# Study guide: a nanobody against a DUF5659 domain-containing protein

The target is a DUF5659 domain-containing protein from Bacteria: MHTQPNKITFPTDNFQLACYLISEAIPLHSVDKANPRRVVFVFEESEQRKALTQKFLAYKALVEPHRFFSAQKDLKQLIYQNR

The starting binder is a nanobody, numbered sequentially along its chain: QVQLQESGGGLVQAGGSLRLSCAASGSSISSYYMGWYRQAPGKQRELVAHSSISGGTGYADSVKGRFTISRDNAKNTVYLQMNSLKPEDTAVYYCNARSGSSLFAGNDYWGQGTQVTVSS

A model of the two together, with the target as the first chain:
């Protein structure tokens, strides 16, 4: 029993997927901006994160629009906050 | 901030049913990713069932087809209907509510747990 639910991570450069995960309250672990032209969003791994990503990739995701728009705005702000 | 209180646990014979309730106060459950977890002695806490903010549900393979998660927004309560119970389902069951407080921090709120014991 060496692992906790939040120790493993899931990286993605898919901005829309990142917005969807944030809109469903999946927290970021970190953001990798080493390449400013390809920002990588790193999420905490969980069964919830896996299930949501599966729905997203299958074009079966449902969103609450205000939460999705807020997530998009917040992630864009995060991308540009150290210009 | 949400507070969670589980109820409905108890002793039941194998093949029986129980319904767990998770009464929430302080916030509406409509804003939370809700989940039921369980922890047996000496094992890690595992996700059993979940209900996403947008309305999707999911289940661990070990309970799929036997357990059902649902919400009653009027009572601000989440349920876990547990049918065809097996001794392997014996555990403390915890309700969890997840929200975002910032991009890098999810808030997890936990109930105190309710014991479910399934006898042969």
């Amino acid at each position: 029993m060496h692992t906790q639910p939040n120790k493993i991570t899931f990286p993605t450069d898919n901005f829309q997927l990142a917005c969807y995960l944030i809109s469903e309250a999946i927290p970021l672990h970190s953001v990798d901006k080493a390449n400013p032209r390809r920002v990588v969003f790193v999420f905490e791994e969980s069964e919830q994160r896996k299930a949501l990503t599966q729905k997203f990739l299958a074009y079966k995701a449902l969103v609450e629009p205000h939460r999705f728009f807020s997530a998009q705005k917040d992630l864009k702000q995060l991308i540009y906050q150290n210009r | 901030q949400v507070q969670l209180q589980e109820s409905g646990g108890g002793l039941v014979q194998a093949g029986g049913s129980l319904r767990l309730s998770c009464a929430a106060s302080g916030s509406s459950i409509s804003s939370y990713y809700m989940g039921w977890y369980r922890q047996a002695p000496g094992k890690q806490r595992e996700l059993v069932a979940h209900s996403s903010i947008s309305g999707g549900t999911g289940y661990a393979d070990s309970v799929k087809g036997r357990f059902t998660i649902s919400r009653d927004n009027a009572k601000n309560t989440v349920y876990l209907q547990m049918n065809s119970l097996k001794p392997e389902d014996t555990a403390v069951y915890y309700c969890n509510a997840r929200s975002g407080s910032s991009l890098f921090a999810g808030n997890d709120y936990w109930g105190q747990g309710t014991q479910v014991t399934v006898s042969s």

Every structure and every binding outcome described here was computed by a predictive model, and none was measured in the laboratory.

1. Phe104 sits in CDR3 of the nanobody. Starting from the original design, what does the swap Phe104Ile do? Computed binding goes down sharply, so the starting design remains the current lead. Phe104 lies against the target's Leu28, His29, Ser30, Val31 and Leu78, a stretch running from a loop into a strand, with one helix residue alongside. With Ile104 the model settles on no reliable placement, so no new contacts can be read. Isoleucine is also greasy, but it has no aromatic ring; the likely loss is the broad, flat surface that phenylalanine offers to this patch.

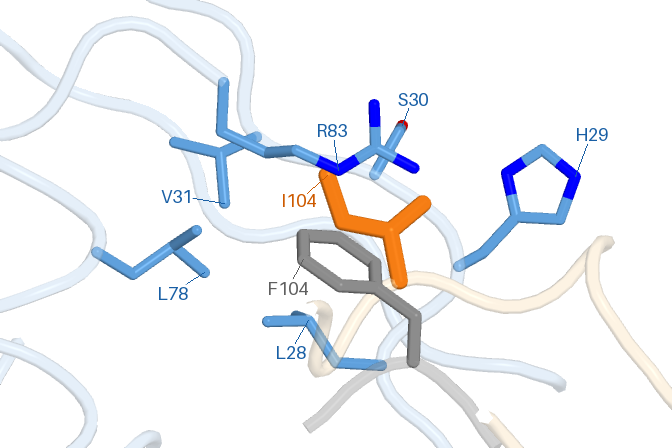
Phe104Ile in close-up, with the old side chain in gray, the new one in orange and target residues including Leu28, His29, Ser30, Val31 and Leu78 in blue. The close-ups each come from a single predicted structure, whose polar contacts are dashed; the discussion ignores those that don't recur across predictions.

2. Ser31 is in CDR1, near the target's Arg67. What follows from the swap Ser31Asp? Predicted binding is essentially unchanged, and the starting design stays the current lead. Serine makes only slight contact with Arg67, whereas Asp31 is modelled in a salt bridge with it. Opposite charges suit each other, yet the new bridge brings no predicted gain here. One possible reason is that an exposed salt bridge must pay for stripping water from both charged groups, which can cancel much of its benefit.

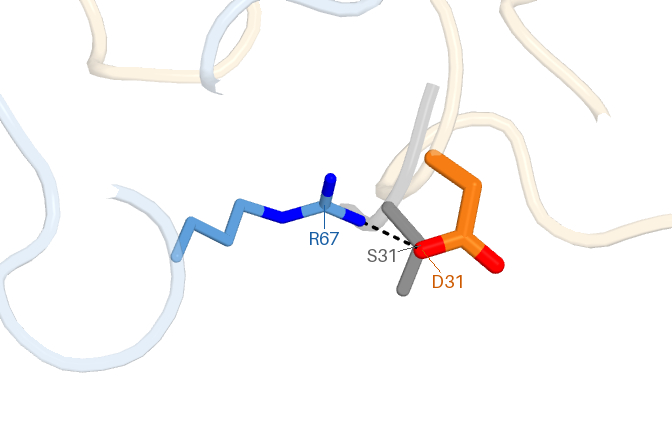
Ser31Asp in close-up, shown with the target's Arg67.

3. Two swaps now arrive together: Tyr33Asp in CDR1 and Arg98Lys in CDR3. How does the pair fare? It is predicted to weaken binding severely, and the current lead is kept. Tyr33 rests on the target's Glu24, Gln48 and Leu52, while Arg98 lies against the target's Ala25. In the variant neither new residue has a dependable position. Asp33 would put a negative charge where an aromatic ring had been, close to the acidic Glu24, so repulsion may contribute. Because both residues changed at once, this trial cannot divide the blame between them.

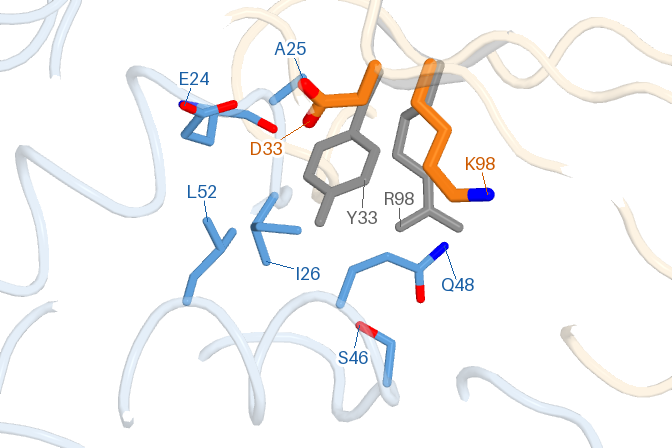
Tyr33Asp and Arg98Lys in close-up, with the variant laid onto the earlier design's pose, beside target residues including Glu24, Ala25, Gln48 and Leu52.

4. Gly56 belongs to CDR2 and has no steady contact with the target. What does the swap Gly56Ser change? Predicted binding is improved, and the design carrying Ser56 becomes the current lead. The visible difference at the interface is small: Ser56 just reaches the target's Lys55, where glycine had no side chain to offer. A small polar group is at home beside a lysine, but so light a touch does not fully explain the gain.

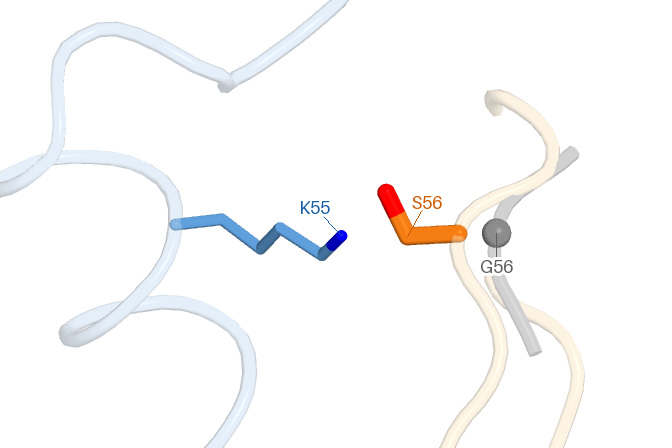
Gly56Ser in close-up, shown with the target's Lys55.

5. Ile53, also in CDR2, lies close to the target's Glu24 and Arg67. Can it become asparagine, through the swap Ile53Asn? Computed binding drops steeply, and the Ser56 design remains the current lead. Ile53 does two jobs: its backbone hydrogen-bonds to Glu24, and its side chain lies along Glu24 and Arg67. No trustworthy placement emerges for Asn53, so it is unclear which of these contacts survive. Asparagine is polar where isoleucine is greasy, and the lost hydrophobic cover over the two target side chains is a plausible cause.

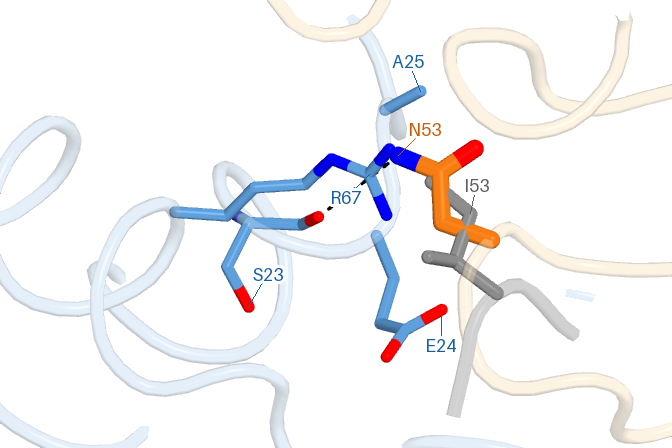
Ile53Asn in close-up, with the target's Ser23, Glu24, Ala25 and Arg67.

6. With Ser56 in place, what does Phe104Ile do in CDR3? It is predicted to weaken binding by a large margin, as it did in the starting design, and the current lead is unchanged. Phe104 still covers the target's Leu28, His29, Ser30, Val31 and Leu78, and Ile104 still finds no settled position. The result therefore does not depend on whether residue 56 is glycine or serine. It fits the earlier inference that this site draws on the aromatic ring, not just on greasiness.

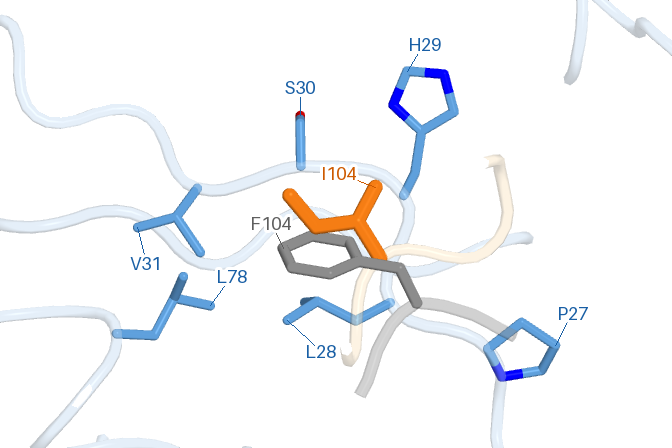
Phe104Ile in close-up on the Ser56 design, with target residues including Leu28, His29, Ser30, Val31 and Leu78.

7. Leu103 is the CDR3 neighbor of Phe104. What happens if its side chain is removed altogether, by the swap Leu103Gly? Predicted binding is greatly reduced, and the Ser56 design is retained. Leucine nestles among the target's Ile22, Asp74, Leu75 and Leu78, all on helices, while its backbone pairs with the backbone of the target's Leu28. Gly103 has no confident placement in the model. Glycine cannot fill a hydrophobic site, and it also makes a loop more flexible, so the missing side chain is the simplest explanation.

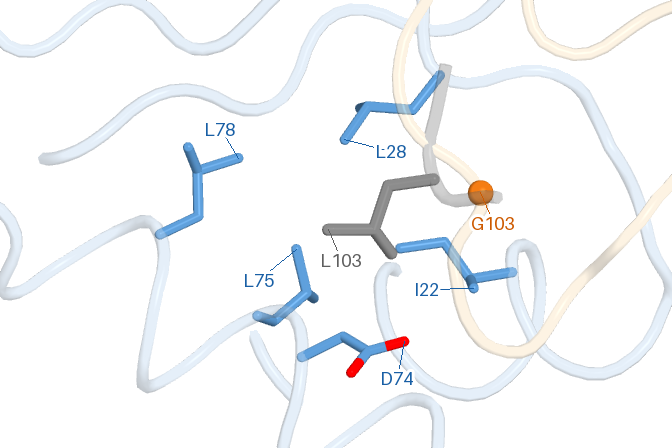
Leu103Gly in close-up, with the target's Ile22, Leu28, Asp74, Leu75 and Leu78.

8. How does Ser31Asp in CDR1 behave now that Ser56 is present? This time computed binding goes up, and the design with both Asp31 and Ser56 becomes the current lead. The contacts do not account for it. Asp31 only grazes the target's Arg67, much as serine did, without the salt bridge modelled in the earlier trial, and Leu103 even gives up its contact with the target's Leu75. A negative charge near an arginine may still help through longer-range attraction, but that remains a guess.

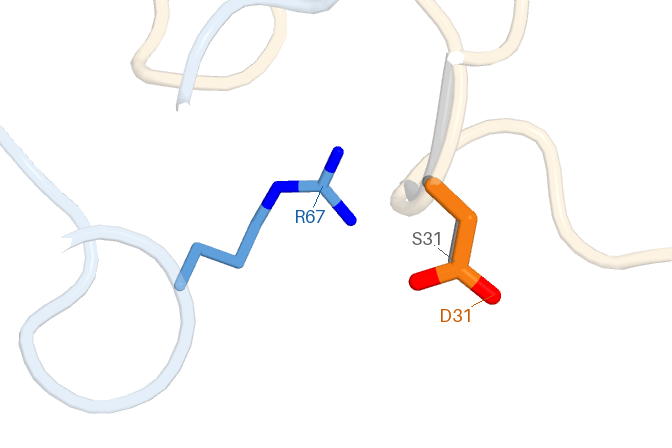
Ser31Asp in close-up on the Ser56 design, with the target's Arg67.

9. The next variant combines Ser54Lys in CDR2 with Phe104Val in CDR3. What is the effect? The pair is predicted to weaken binding heavily, so the current lead stands. Ser54 is a busy residue: its backbone and its side chain both hydrogen-bond to the target's Glu24, and the side chain also bonds to the backbone of Leu62 and sits against Leu62 and Val63. Phe104 covers its usual patch from Leu28 to Val31, plus Leu78. Neither replacement is placed with confidence. Lysine is much bulkier than serine and valine lacks an aromatic ring, so either could be at fault; the trial does not separate them.

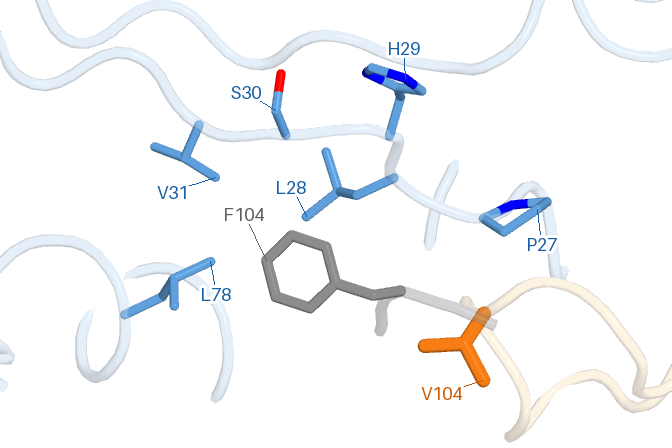
Phe104Val in close-up, with the variant laid onto the earlier design's pose, beside target residues including Leu28, His29, Ser30, Val31 and Leu78.

10. What if Leu103 in CDR3 becomes proline, by the swap Leu103Pro? Computed binding falls a long way, and the current lead is kept. Here the model does show contacts for the new residue. Pro103 keeps the backbone pairing with the target's Leu28 and touches Leu28, Asp74 and Leu78, but it no longer reaches Ile22, which leucine did. Keeping the backbone bond is evidently not enough in the prediction. Proline's short, rigid ring may be a poorer filler for this site than leucine's flexible side chain.

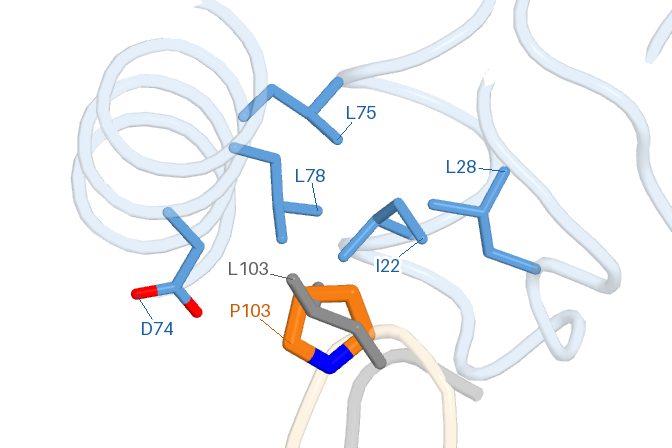
Leu103Pro in close-up, with the target's Ile22, Leu28, Asp74, Leu75 and Leu78.

11. Proline can also be tried one position along, as Phe104Pro. How does that fare? Predicted binding is strongly reduced, and the lead with Asp31 and Ser56 continues. Phenylalanine's contacts with the target's Leu28, His29, Ser30, Val31 and Leu78 have no readable replacement, since Pro104 is not placed reliably. Proline is smaller and not aromatic, so the loss again agrees with a need for a large, flat ring at this position.

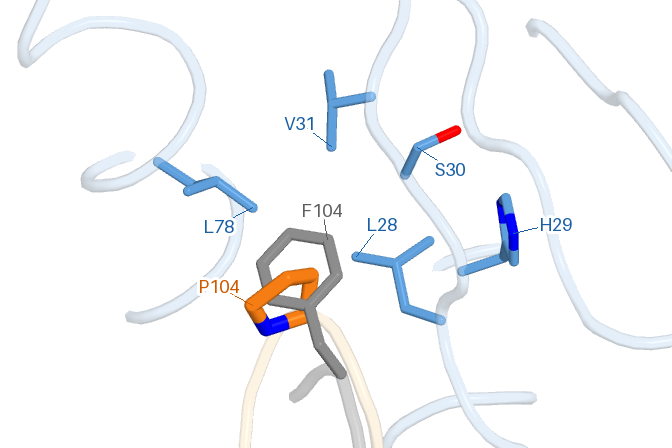
Phe104Pro in close-up, with the target's Leu28, His29, Ser30, Val31 and Leu78.

12. Two swaps are made at once: Ile53Val in CDR2 and Arg98Met in CDR3. What do they do together? Computed binding goes down, plainly but less drastically than in many of the other losing trials, and the current lead is not replaced. Val53 keeps all the listed contacts of isoleucine, including the backbone bond to the target's Glu24. Met98 leaves the target's Ala25 and lies instead against Pro27 and Gln48, while Tyr33 loses its contact with Glu24. These shifts may underlie the decline, but the pairing means that neither swap can be singled out.

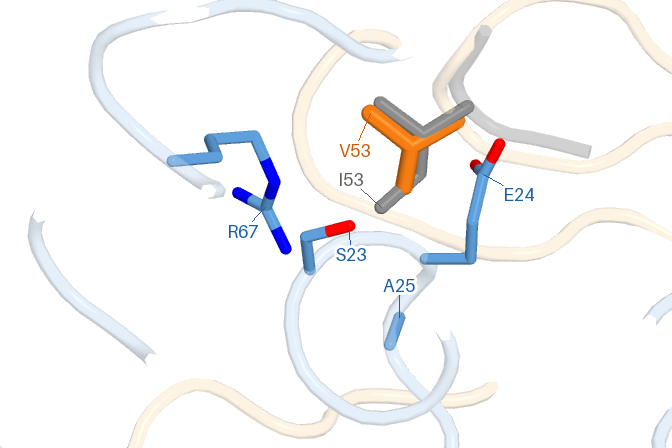
Ile53Val in close-up, with the target's Ser23, Glu24, Ala25 and Arg67.

13. Gly100 in CDR3 only brushes the target's Ala25. What does adding a single methyl group, by Gly100Ala, achieve? It is predicted to strengthen binding, and the design with Asp31, Ser56 and Ala100 is the new current lead. Ala100 now sits firmly against Ala25. Elsewhere, Ser56 makes fuller contact with the target's Lys55, and Leu103 regains Leu75. A small hydrophobic group meeting another is a sensible match, and alanine also leaves a loop less floppy than glycine does.

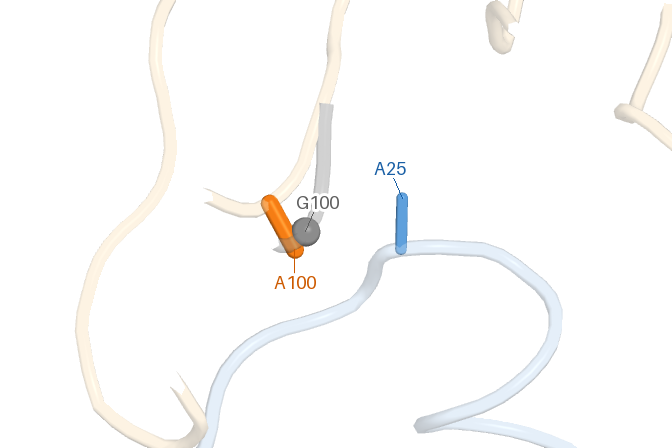
Gly100Ala in close-up, with the target's Ala25.

14. Would a larger, aromatic residue suit position 103, through the swap Leu103Tyr? Predicted binding is much reduced, and the Ala100 design remains the current lead. Leu103 occupies a site formed by the target's Ile22, Asp74, Leu75 and Leu78 and pairs through its backbone with Leu28. Tyr103 has no dependable position there. Tyrosine is bulkier and carries a polar hydroxyl, so it probably fits poorly where a mid-sized greasy side chain does well.

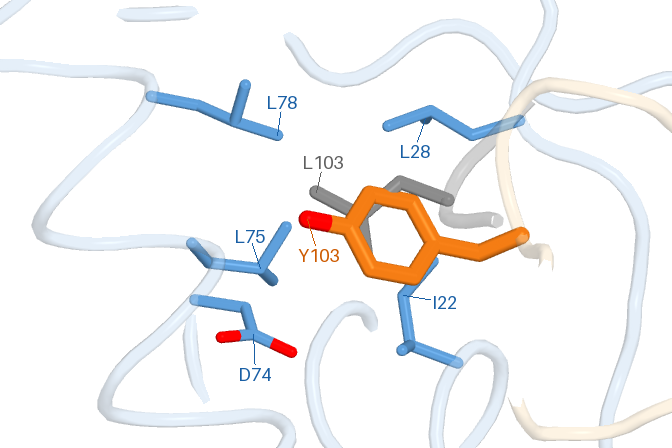
Leu103Tyr in close-up, with the target's Ile22, Leu28, Asp74, Leu75 and Leu78.

15. Ala105 and Gly106, late in CDR3, both skim the target's Pro27. What comes of swapping both, as Ala105Lys and Gly106Thr? Predicted binding is improved, and both changes join the current lead. Lys105 touches Pro27 no more than alanine did, but Thr106 now rests against it. There are small costs: Tyr33 loses a contact with the target's Ile26, and Leu103 again lets go of Leu75. Threonine's methyl group could plausibly cover the proline, though the two swaps were made together and the credit is not settled.

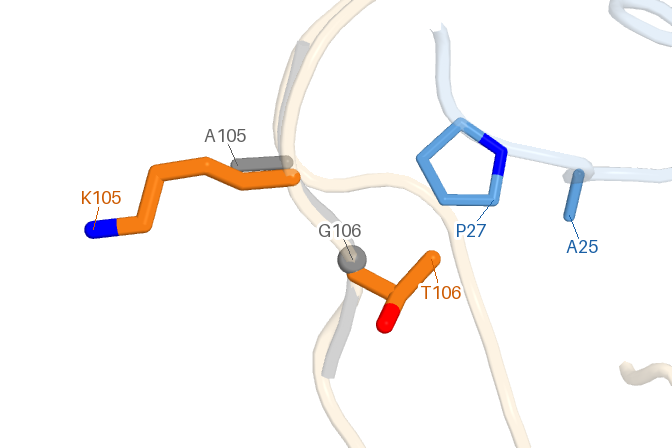
Ala105Lys and Gly106Thr in close-up, with the target's Ala25 and Pro27.

16. Does the new lysine matter? The swap Lys105Gly tests it while Thr106 stays. Predicted binding is about the same, and the lead keeps Lys105. Either residue makes only faint contact with the target's Pro27, which fits a position where the side chain counts for little. This hints that Thr106 matters more in the previous gain, without proving it, because Thr106 has not been tried beside the original alanine.

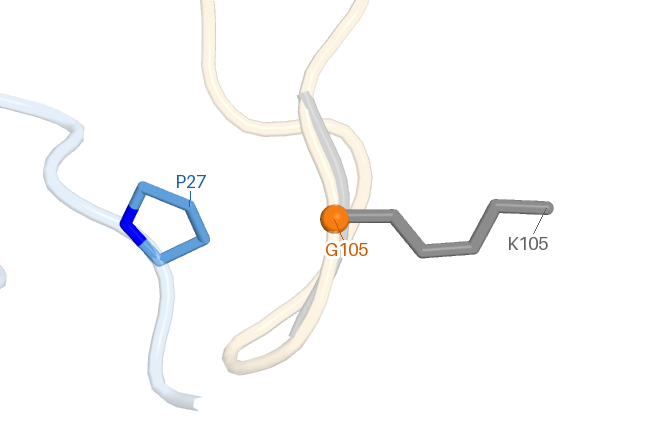
Lys105Gly in close-up, with the target's Pro27.

17. What does Tyr33Asp in CDR1 do by itself, with Arg98 left alone? Computed binding goes down severely, and the current lead holds. Tyr33 lies across the target's Glu24, Gln48 and Leu52, and Asp33 gains no reliable placement. In this design, then, the change at 33 is enough to produce a large loss without any help from position 98. Losing the ring and setting a negative charge near Glu24 are both likely contributors.

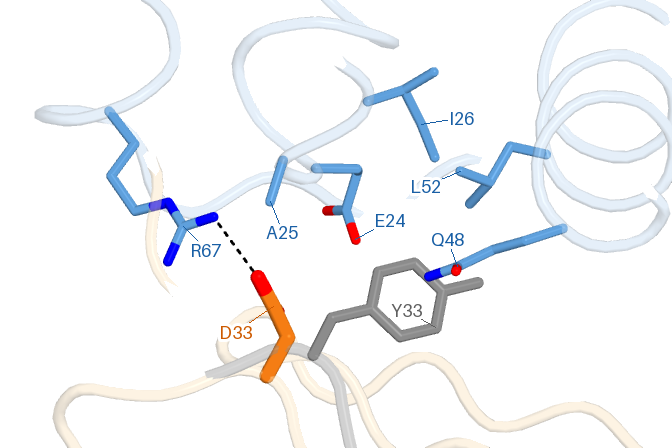
Tyr33Asp in close-up, with target residues including Glu24, Gln48, Leu52 and Arg67.

18. Last comes a pair that moves the aromatic ring from CDR1 to CDR2: Tyr33Leu with Ile53Tyr. How does it do? The pair is predicted to weaken binding greatly, and the current lead is unchanged. Leu33 only skims the target's Glu24 and Gln48 and no longer reaches Leu52. Tyr53 keeps isoleucine's contacts and adds Ala25, yet Ser54 loses its backbone bond to Glu24 and Ala100 loses Ala25. Leucine's smaller, ringless side chain may cover the helix less well, but the two swaps cannot be judged apart.

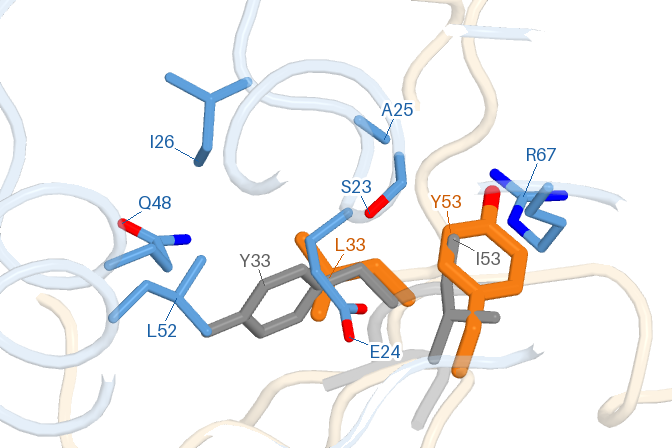
Tyr33Leu and Ile53Tyr in close-up, with target residues including Glu24, Ala25, Gln48, Leu52 and Arg67.

The overall best is the lead set in trial 15, which carries Ser31Asp, Gly56Ser, Gly100Ala, Ala105Lys and Gly106Thr. Its predicted binding is far stronger than that of the starting design.

Final design: QVQLQESGGGLVQAGGSLRLSCAASGSSISDYYMGWYRQAPGKQRELVAHSSISGSTGYADSVKGRFTISRDNAKNTVYLQMNSLKPEDTAVYYCNARSASSLFKTNDYWGQGTQVTVSS

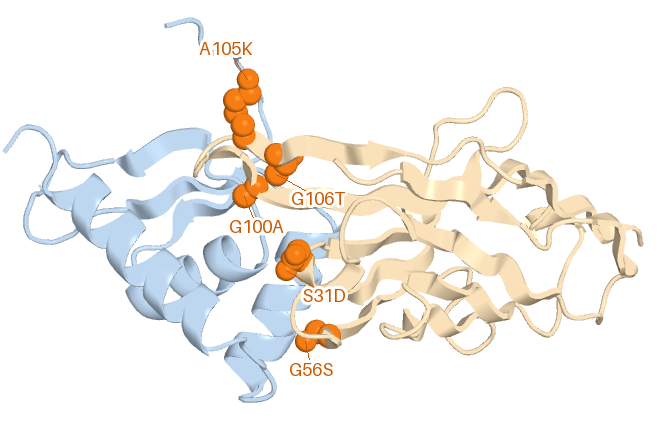
The whole final complex, with the target in pale blue, the binder in pale orange and the side chains that differ from the start shown as orange spheres.

What does this target want from a binder? The predictions favor keeping a core of hydrophobic and aromatic side chains and making small additions around it. At binder position 104 they favor phenylalanine over the target's Leu28, His29, Ser30 and Leu78; isoleucine and proline each lose heavily alone, and valine does so in a pair. At 103 they favor leucine, with glycine, proline and tyrosine all much worse. At 33 they favor tyrosine over the target's Glu24, Gln48 and Leu52, and a negative charge there is best avoided.

In CDR2, isoleucine at 53 is favored over polar asparagine, while valine and tyrosine were tried only in losing pairs. Ser54, with its bonds to Glu24 and Leu62, looks worth keeping, though its one replacement was also paired. The same doubt covers Arg98.

At the edges, small changes are predicted to help: serine at 56 near Lys55, alanine at 100 against Ala25, and probably threonine at 106 against Pro27. Aspartate at 31, near Arg67, helps only once Ser56 is present, and position 105 appears tolerant.